# Substitutions in a minibinder against the recombinase XerD

Target, from the bacterial integrase/recombinase XerD: MAQAKTLSKTELKRVLDYNAACERHAERNRAMLLLTHWTGMRIGEVVSLRLGDVVDCNGEIRSEIQLTAEQTKGNRARVVFVPVRMRKELKRYVQSAVARHSADFLFRTQKSKQFTSNTATQLLQRIYERCGLQGATSHSGRRSFITELASKGVSVRVLAALSGHRSIATTQRYIDVNDDMLRKAVELI

Starting binder, 64 residues: NWEEMTTEEFRAYARRLFRNNIKKLRRLIAAMRRRLEEMMREGASEAASYRTLQLLMFAEEQLD

Folding the sequences together gives this model.
Amino acid sequence: MAQAKTLSKTELKRVLDYNAACERHAERNRAMLLLTHWTGMRIGEVVSLRLGDVVDCNGEIRSEIQLTAEQTKGNRARVVFVPVRMRKELKRYVQSAVARHSADFLFRTQKSKQFTSNTATQLLQRIYERCGLQGATSHSGRRSFITELASKGVSVRVLAALSGHRSIATTQRYIDVNDDMLRKAVELI
Amino acid sequence: NWEEMTTEEFRAYARRLFRNNIKKLRRLIAAMRRRLEEMMREGASEAASYRTLQLLMFAEEQLD
């Protein structure tokens, strides 16, 4: 009943090395894992992604992914900010992916053109378990993302915004979170 | 009131709501979001705001 374990950099490296050496769909799994760790996305949001959500009309990886209300668990549209290191990973993955049209799901299983949220949760949990990481779950990437940025001094206002809890509030004399602050914060990951 | 609970009490409460009354869990999540925004407007401490964010994330994770 404890909350999901966060991973150190060394533990994440162990996961990625295991995946590269031992998993059949290693490139897919790597992109999915890193999206949770480096953007704070929930795994259900990751597997809802279509090619057009990630790649623009010029073939470039978007620096911001627009999630519709249907793609989120809270039924609220939100923006995911994608750091340079994650955009490089997505570029590599897209080059080898089977998705061809903007409406195609970016991640698919052996048998299906889309993961279910449950199937993706079980995939991540199995990978972490095989790396000996007791207590790691599909939530570990998002928790690691928030914890790491907090340890680097990112304010709770920015952390809340990056987690999908951005206020609708109009500009006021207080501190407003703007997109530039969010872009800069995510680059600290 | 959830703000007066220990972290472990809150976790048990959120799990119980998920099992027995998901509608109430969703209302709790909405209320916690509003409270977090209010805390940031009021200049609440970073530590108190961070704790609230962590509890909110836990409540949301029950719905996954």

The site has a hydrophobic patch formed by target Ile146, Ala150, Val156, Leu159 and Ala160. Alongside it, the target presents a loop bearing His165 and the basic side chains of Arg42, Arg142 and Arg143. The binder's third helix makes most of the contacts, while helix 2 meets the loop and helix 1 reaches the target's N-terminus.

All structures and binding effects here are inferred by computation, not observed in experiments. Each step is compared with the template, the best design up to that point.

## Step 1: Tyr50→Gln and Leu63→Met

These helix 3 substitutions are predicted to weaken binding. Tyr50 lies against target Ala150, Val156 and Leu159, whereas glutamine misses Ala150, and the binder shifts. Position 63 hardly engages the target in either form, so the lost aromatic ring is the likelier cause.

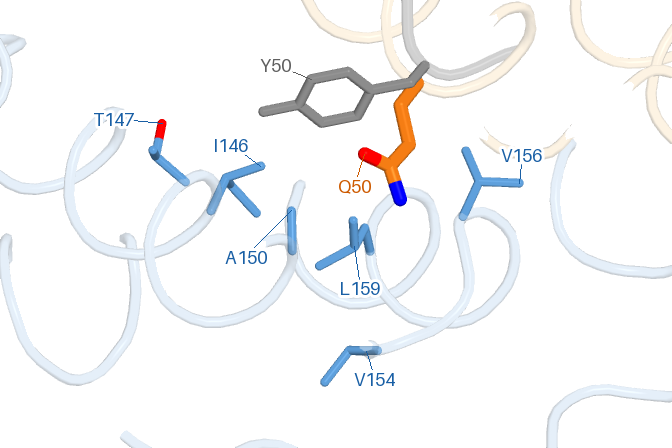
Tyr50→Gln, with the old side chain gray, the new one orange and target residues, including Ala150, Val156 and Leu159, blue. Here and below, any dashes link polar atoms that lie close in one sampled model; the description keeps to bonds found in a majority of the models.

## Step 2: Glu46→Tyr and Leu56→Asp

This pair is predicted to diminish binding sharply. In the template's helix 3, Glu46 hydrogen-bonds to the backbone of target Val156, and Leu56 rests on target His165. The variant cannot be placed reliably, though losing that bond or burying a carboxylate could each be costly.

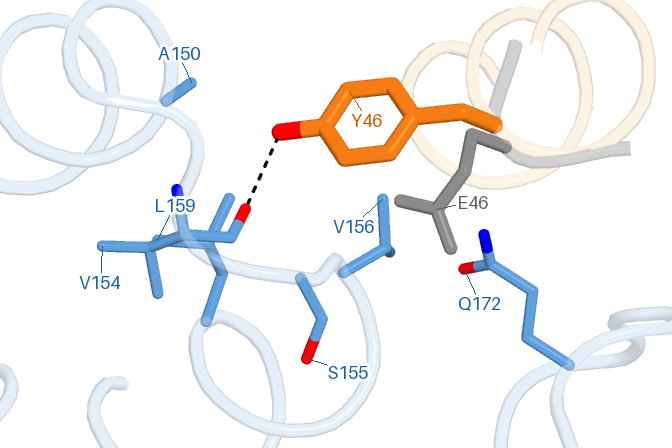
Glu46→Tyr beside target Ser155 and Val156.

## Step 3: Met40→Leu and Met57→Glu

Together these are predicted to strengthen binding, and both enter the template. On helix 2, Leu40 keeps methionine's contacts with target Arg157 and adds hydrophobic packing against Val156. On helix 3, Glu57 stays against target Ile146 but trades packing on Arg143 for a salt bridge to Arg142 and a hydrogen bond to His165. Either substitution could account for the gain.

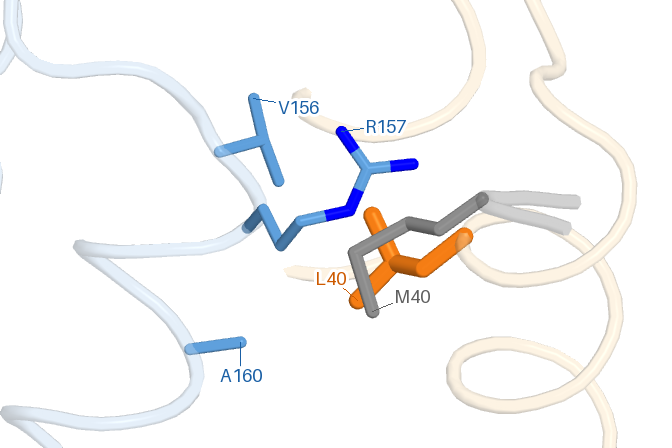
Met40→Leu with target Val156, Arg157 and Ala160.

## Step 4: Arg11→Gln, Glu37→Asp and Glu57→Met

The combination is predicted to boost binding and becomes the template. The restored Met57 lies against target Arg143 and Ile146, while nearby binder Leu53 gains contact with target Leu159 and Ala160. On helix 2, Asp37 exchanges a salt bridge to target Arg76 for a hydrogen bond to Ser167. On helix 1, Gln11 loses arginine's hydrogen bond to target Gln3. Better nonpolar packing may outweigh the lost polar contacts, but the effects cannot be separated.

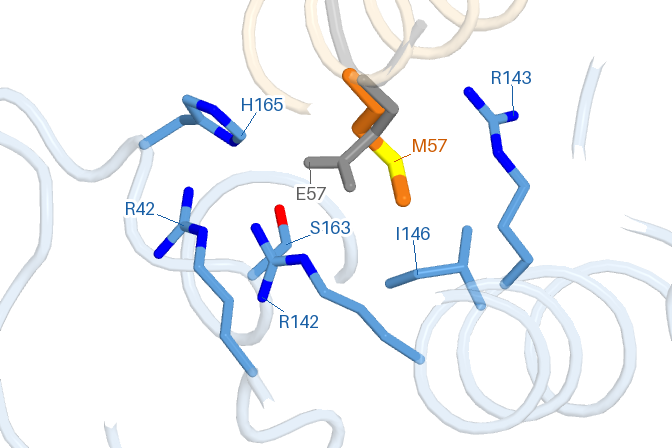
Glu57→Met among target Arg142, Arg143, Ile146 and His165.

## Step 5: Arg15→Val and Tyr50→Ser

Here binding is predicted to weaken greatly. On helix 1, Val15 still touches target Met1 but loses the hydrogen bond to its backbone. Ser50 only grazes target Val156, giving up most of tyrosine's packing. As in step 1, this suggests that the patch favors a large side chain at position 50.

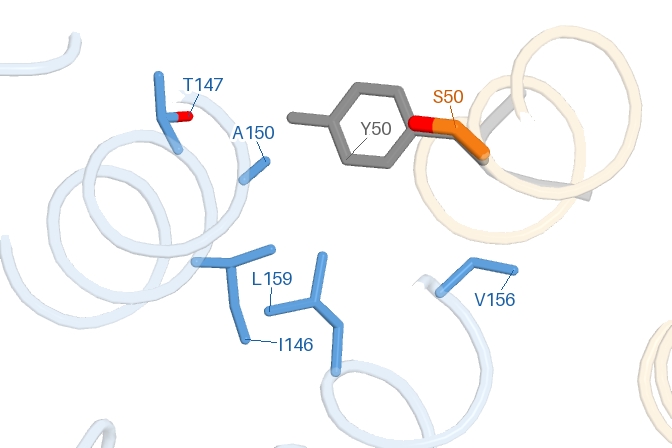
Tyr50→Ser facing target Ala150, Val156 and Leu159.

## Step 6: Arg33→Met and Leu53→Ala

These substitutions are predicted to diminish binding severely, leaving no dependable model of the complex. On helix 2, Arg33 sits near the like charges of target Arg42 and Arg76, but also hydrogen-bonds to the Gly164 backbone. Methionine would remove both features. Alanine is probably too short to replace Leu53 against target Leu159, Ala160 and His165.

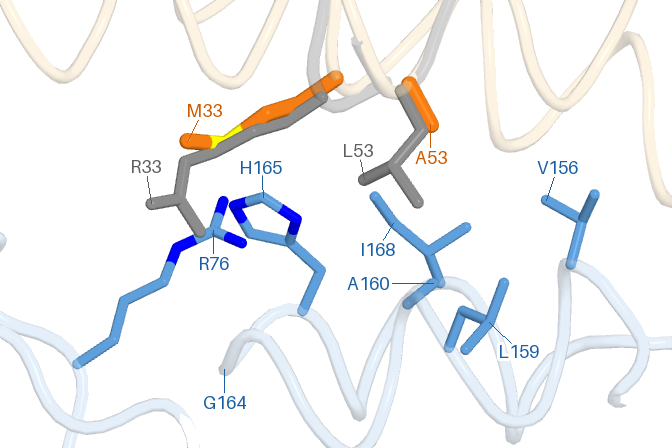
Arg33→Met and Leu53→Ala with target Arg76, Leu159, Ala160, Gly164 and His165.

## Step 7: Leu53→Ser and Glu61→Gln

The prediction is that this pair weakens binding substantially. How the variant docks is uncertain, but serine would put a small polar group in leucine's largely hydrophobic seat. Further along helix 3, neutral glutamine cannot keep Glu61's salt bridge to target Arg143.

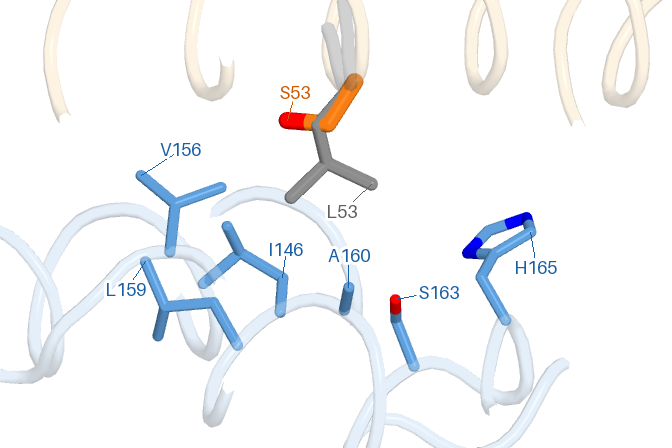
Leu53→Ser, overlaid on the template's pose, near target Leu159, Ala160 and His165.

## Step 8: Leu53→His and Leu56→Ile

Binding is predicted to diminish markedly. His53 hydrogen-bonds to target Ser163 and His165 and reaches Ile146, but loses Leu159. Ile56 touches target His165 as leucine does. The new bonds may not repay the cost of burying a polar ring, and β-branched isoleucine generally suits a helix less well than leucine.

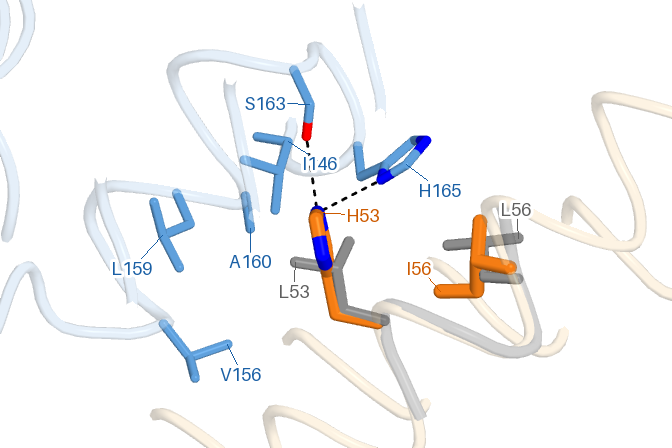
Leu53→His and Leu56→Ile with target Ile146, Leu159, Ser163 and His165.

## Step 9: Arg15→Asp, Arg41→Asp and Glu46→Pro

This trio is predicted to weaken binding. Asp15 retains a hydrogen bond to target Met1, and Asp41, on helix 2, stays against target Tyr174 while adding a salt bridge to Arg166. Pro46, however, gives up glutamate's hydrogen bond to the target Val156 backbone and nearly all its packing, which may outweigh the new bridge.

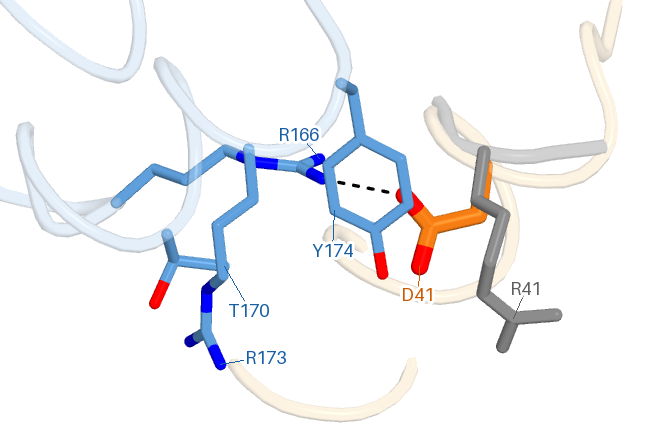
Arg41→Asp near target Arg166 and Tyr174.

## Step 10: Asp37→Leu, Leu40→Phe and Ser49→Thr

Taken together, these are predicted to diminish binding. Leu37 swaps the hydrogen bond to target Ser167 for contact with Ile168. Phe40 extends onto target Ala160, Ile168 and Ala169, and Thr49 remains on target Val156. Meanwhile, binder Arg33 lets go of target Gly164 and His165, so the added bulk may disturb how helix 2 meets the loop.

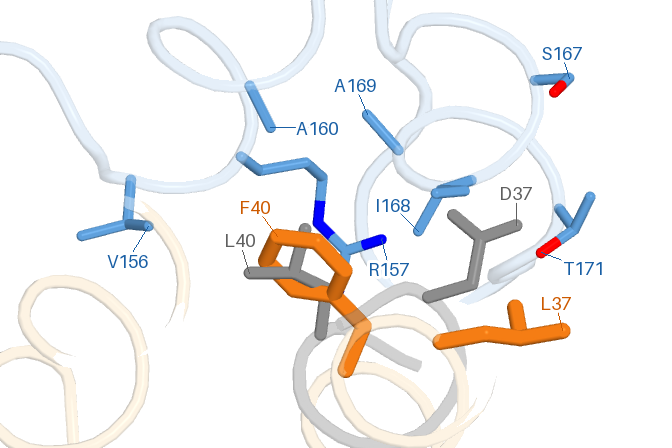
Leu40→Phe and Asp37→Leu with target Val156, Ser167, Ile168 and Ala169.

## Step 11: Met57→Trp, Phe58→Asn and Asp64→Thr

These changes are predicted to weaken binding considerably. Trp57 keeps methionine's partners and adds target Ser163. Asn58 leaves target Gln3 to hydrogen-bond with Arg143, and the terminal Thr64 hydrogen-bonds to target His139. Those contacts do not readily explain the loss, although binder Arg33 and Leu40 lose target Gly164 and Val156, respectively, hinting at a poorer overall fit.

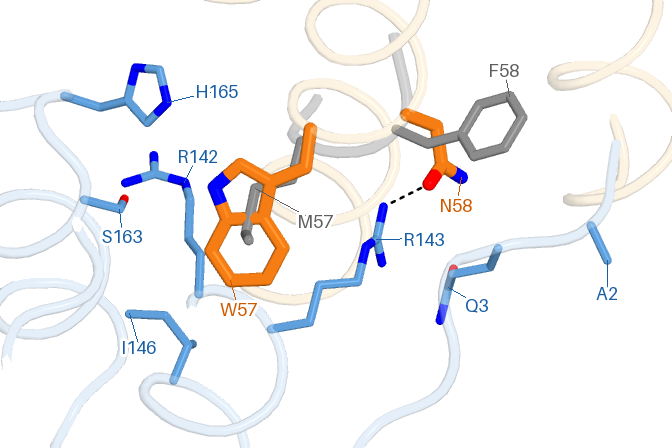
Met57→Trp and Phe58→Asn with target Gln3, Arg143, Ile146 and Ser163.

## Step 12: Thr7→Asp and Gln54→Lys

Predicted binding is essentially unchanged, and the template stays. Position 7, on helix 1, has no lasting target contact in either form. On helix 3, Lys54 loses glutamine's hydrogen bonds to target Arg143, which suggests that they contribute little.

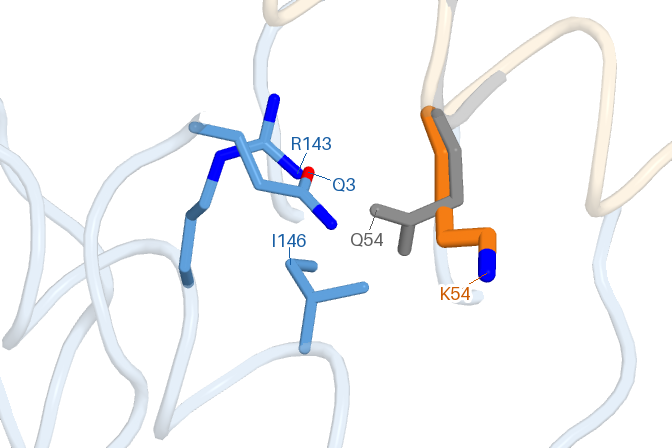
Gln54→Lys near target Gln3, Arg143 and Ile146.

## Step 13: Asp37→Gly and Glu60→Leu

The pair is predicted to diminish binding steeply, and no trustworthy pose emerges. On helix 3, Glu60 forms a salt bridge with target Arg42 and a hydrogen bond with His165, neither of which leucine's side chain can make. Gly37 would also forfeit the bond to target Ser167 and may loosen helix 2.

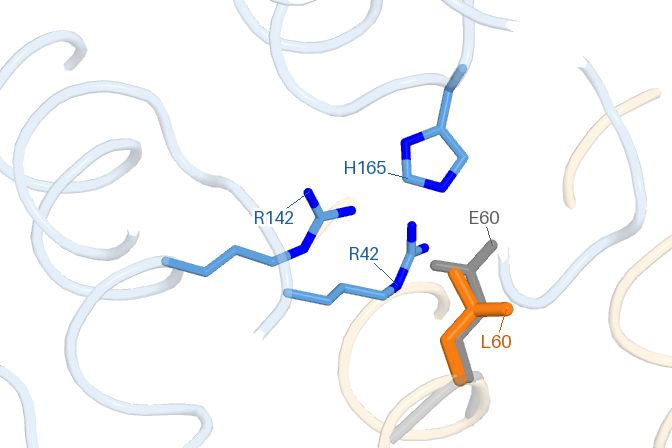
Glu60→Leu, overlaid on the template's pose, with target Arg42, Arg142 and His165.

## Step 14: Gln54→Tyr and Glu60→Thr

With these substitutions, binding is predicted to weaken sharply. Tyr54 hydrogen-bonds to target Gln3 instead of Arg143. Thr60 still touches target His165 but loses both the hydrogen bond to it and the Arg42 salt bridge. Since position 54 appears tolerant in step 12, the missing glutamate is the stronger suspect.

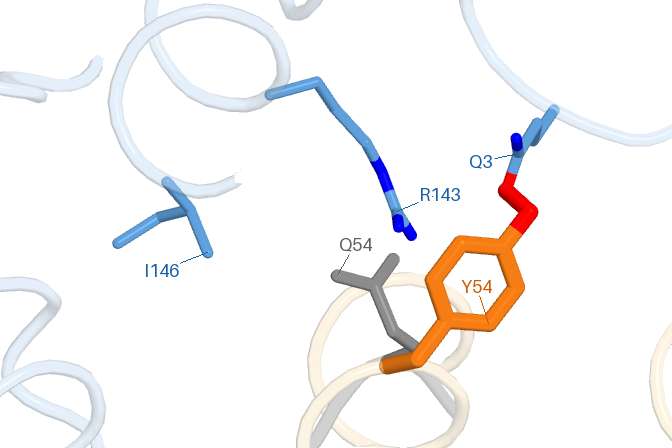
Gln54→Tyr beside target Gln3 and Arg143.

## Step 15: Leu36→Gln and Arg41→Asp

This helix 2 pair is predicted to diminish binding. Position 36 only brushes the target either way, while Asp41 again pairs with target Arg166, this time losing Tyr174. That lost packing, or a cost of Gln36 to the binder's own fold, may be responsible.

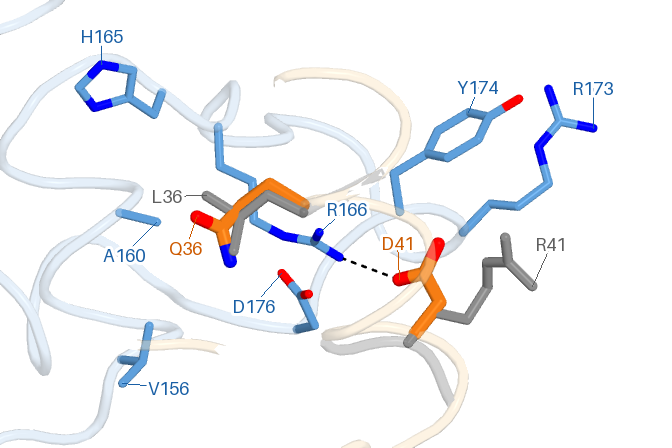
Arg41→Asp and Leu36→Gln with target Val156, His165, Arg166 and Tyr174.

## Step 16: Arg41→Tyr, Leu56→Pro and Glu61→Gln

The three are predicted to weaken binding greatly, and the binder's placement is unresolved. Proline probably distorts helix 3 where Leu56 meets target His165, and Gln61 lacks the charge that pairs with target Arg143. Whether Tyr41 keeps arginine's contact with target Tyr174 is unknown.

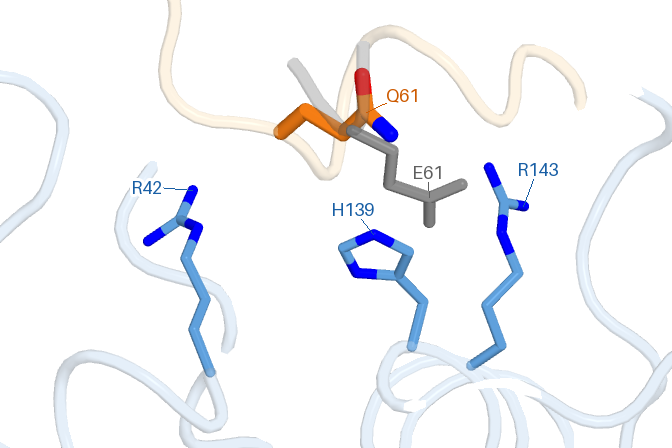
Glu61→Gln, overlaid on the template's pose, near target His139 and Arg143.

## The resulting design

The best design is the template from step 4, carrying Arg11→Gln, Glu37→Asp and Met40→Leu. Together they are predicted to strengthen binding greatly over the start.

Its sequence: NWEEMTTEEFQAYARRLFRNNIKKLRRLIAAMRRRLDEMLREGASEAASYRTLQLLMFAEEQLD

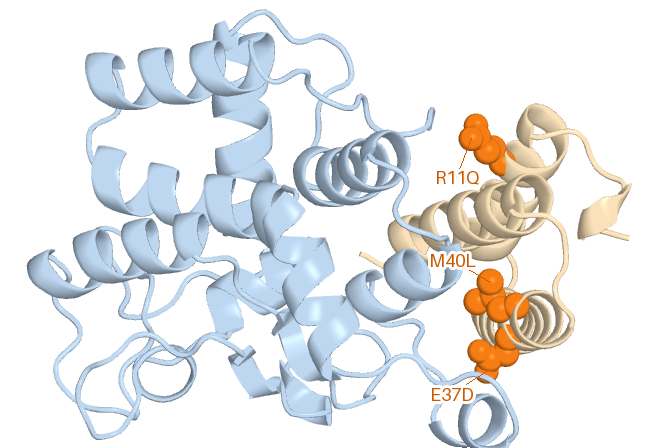
The whole complex, with the target pale blue, the binder pale orange and side chains that differ from the start as orange spheres.

## What this target wants

Because the substitutions come in groups, each position's role is an inference. The predictions favor a hydrophobic face on binder helix 3, with aromatic Tyr50 and aliphatic Leu53, Leu56 and Met57 covering the target's nonpolar patch and His165. They also favor acidic Glu60 and Glu61 opposite target Arg42 and Arg143, and a hydrogen-bond acceptor such as Glu46 at the target Val156 backbone. On helix 2, the preferred combination places Leu40 on target Val156 and Arg157, with Asp37 at target Ser167. Binder positions 7 and 54 appear more forgiving.

The predictions disfavor small or polar replacements at binder positions 50 and 53, aspartate or proline at 56, and loss of the glutamates at 46, 60 and 61. Variants with bulky aromatics at 40 or 57, or with a salt bridge to target Arg166, gain contacts yet are predicted to bind more weakly, so added contacts seem to matter less than preserving the existing fit.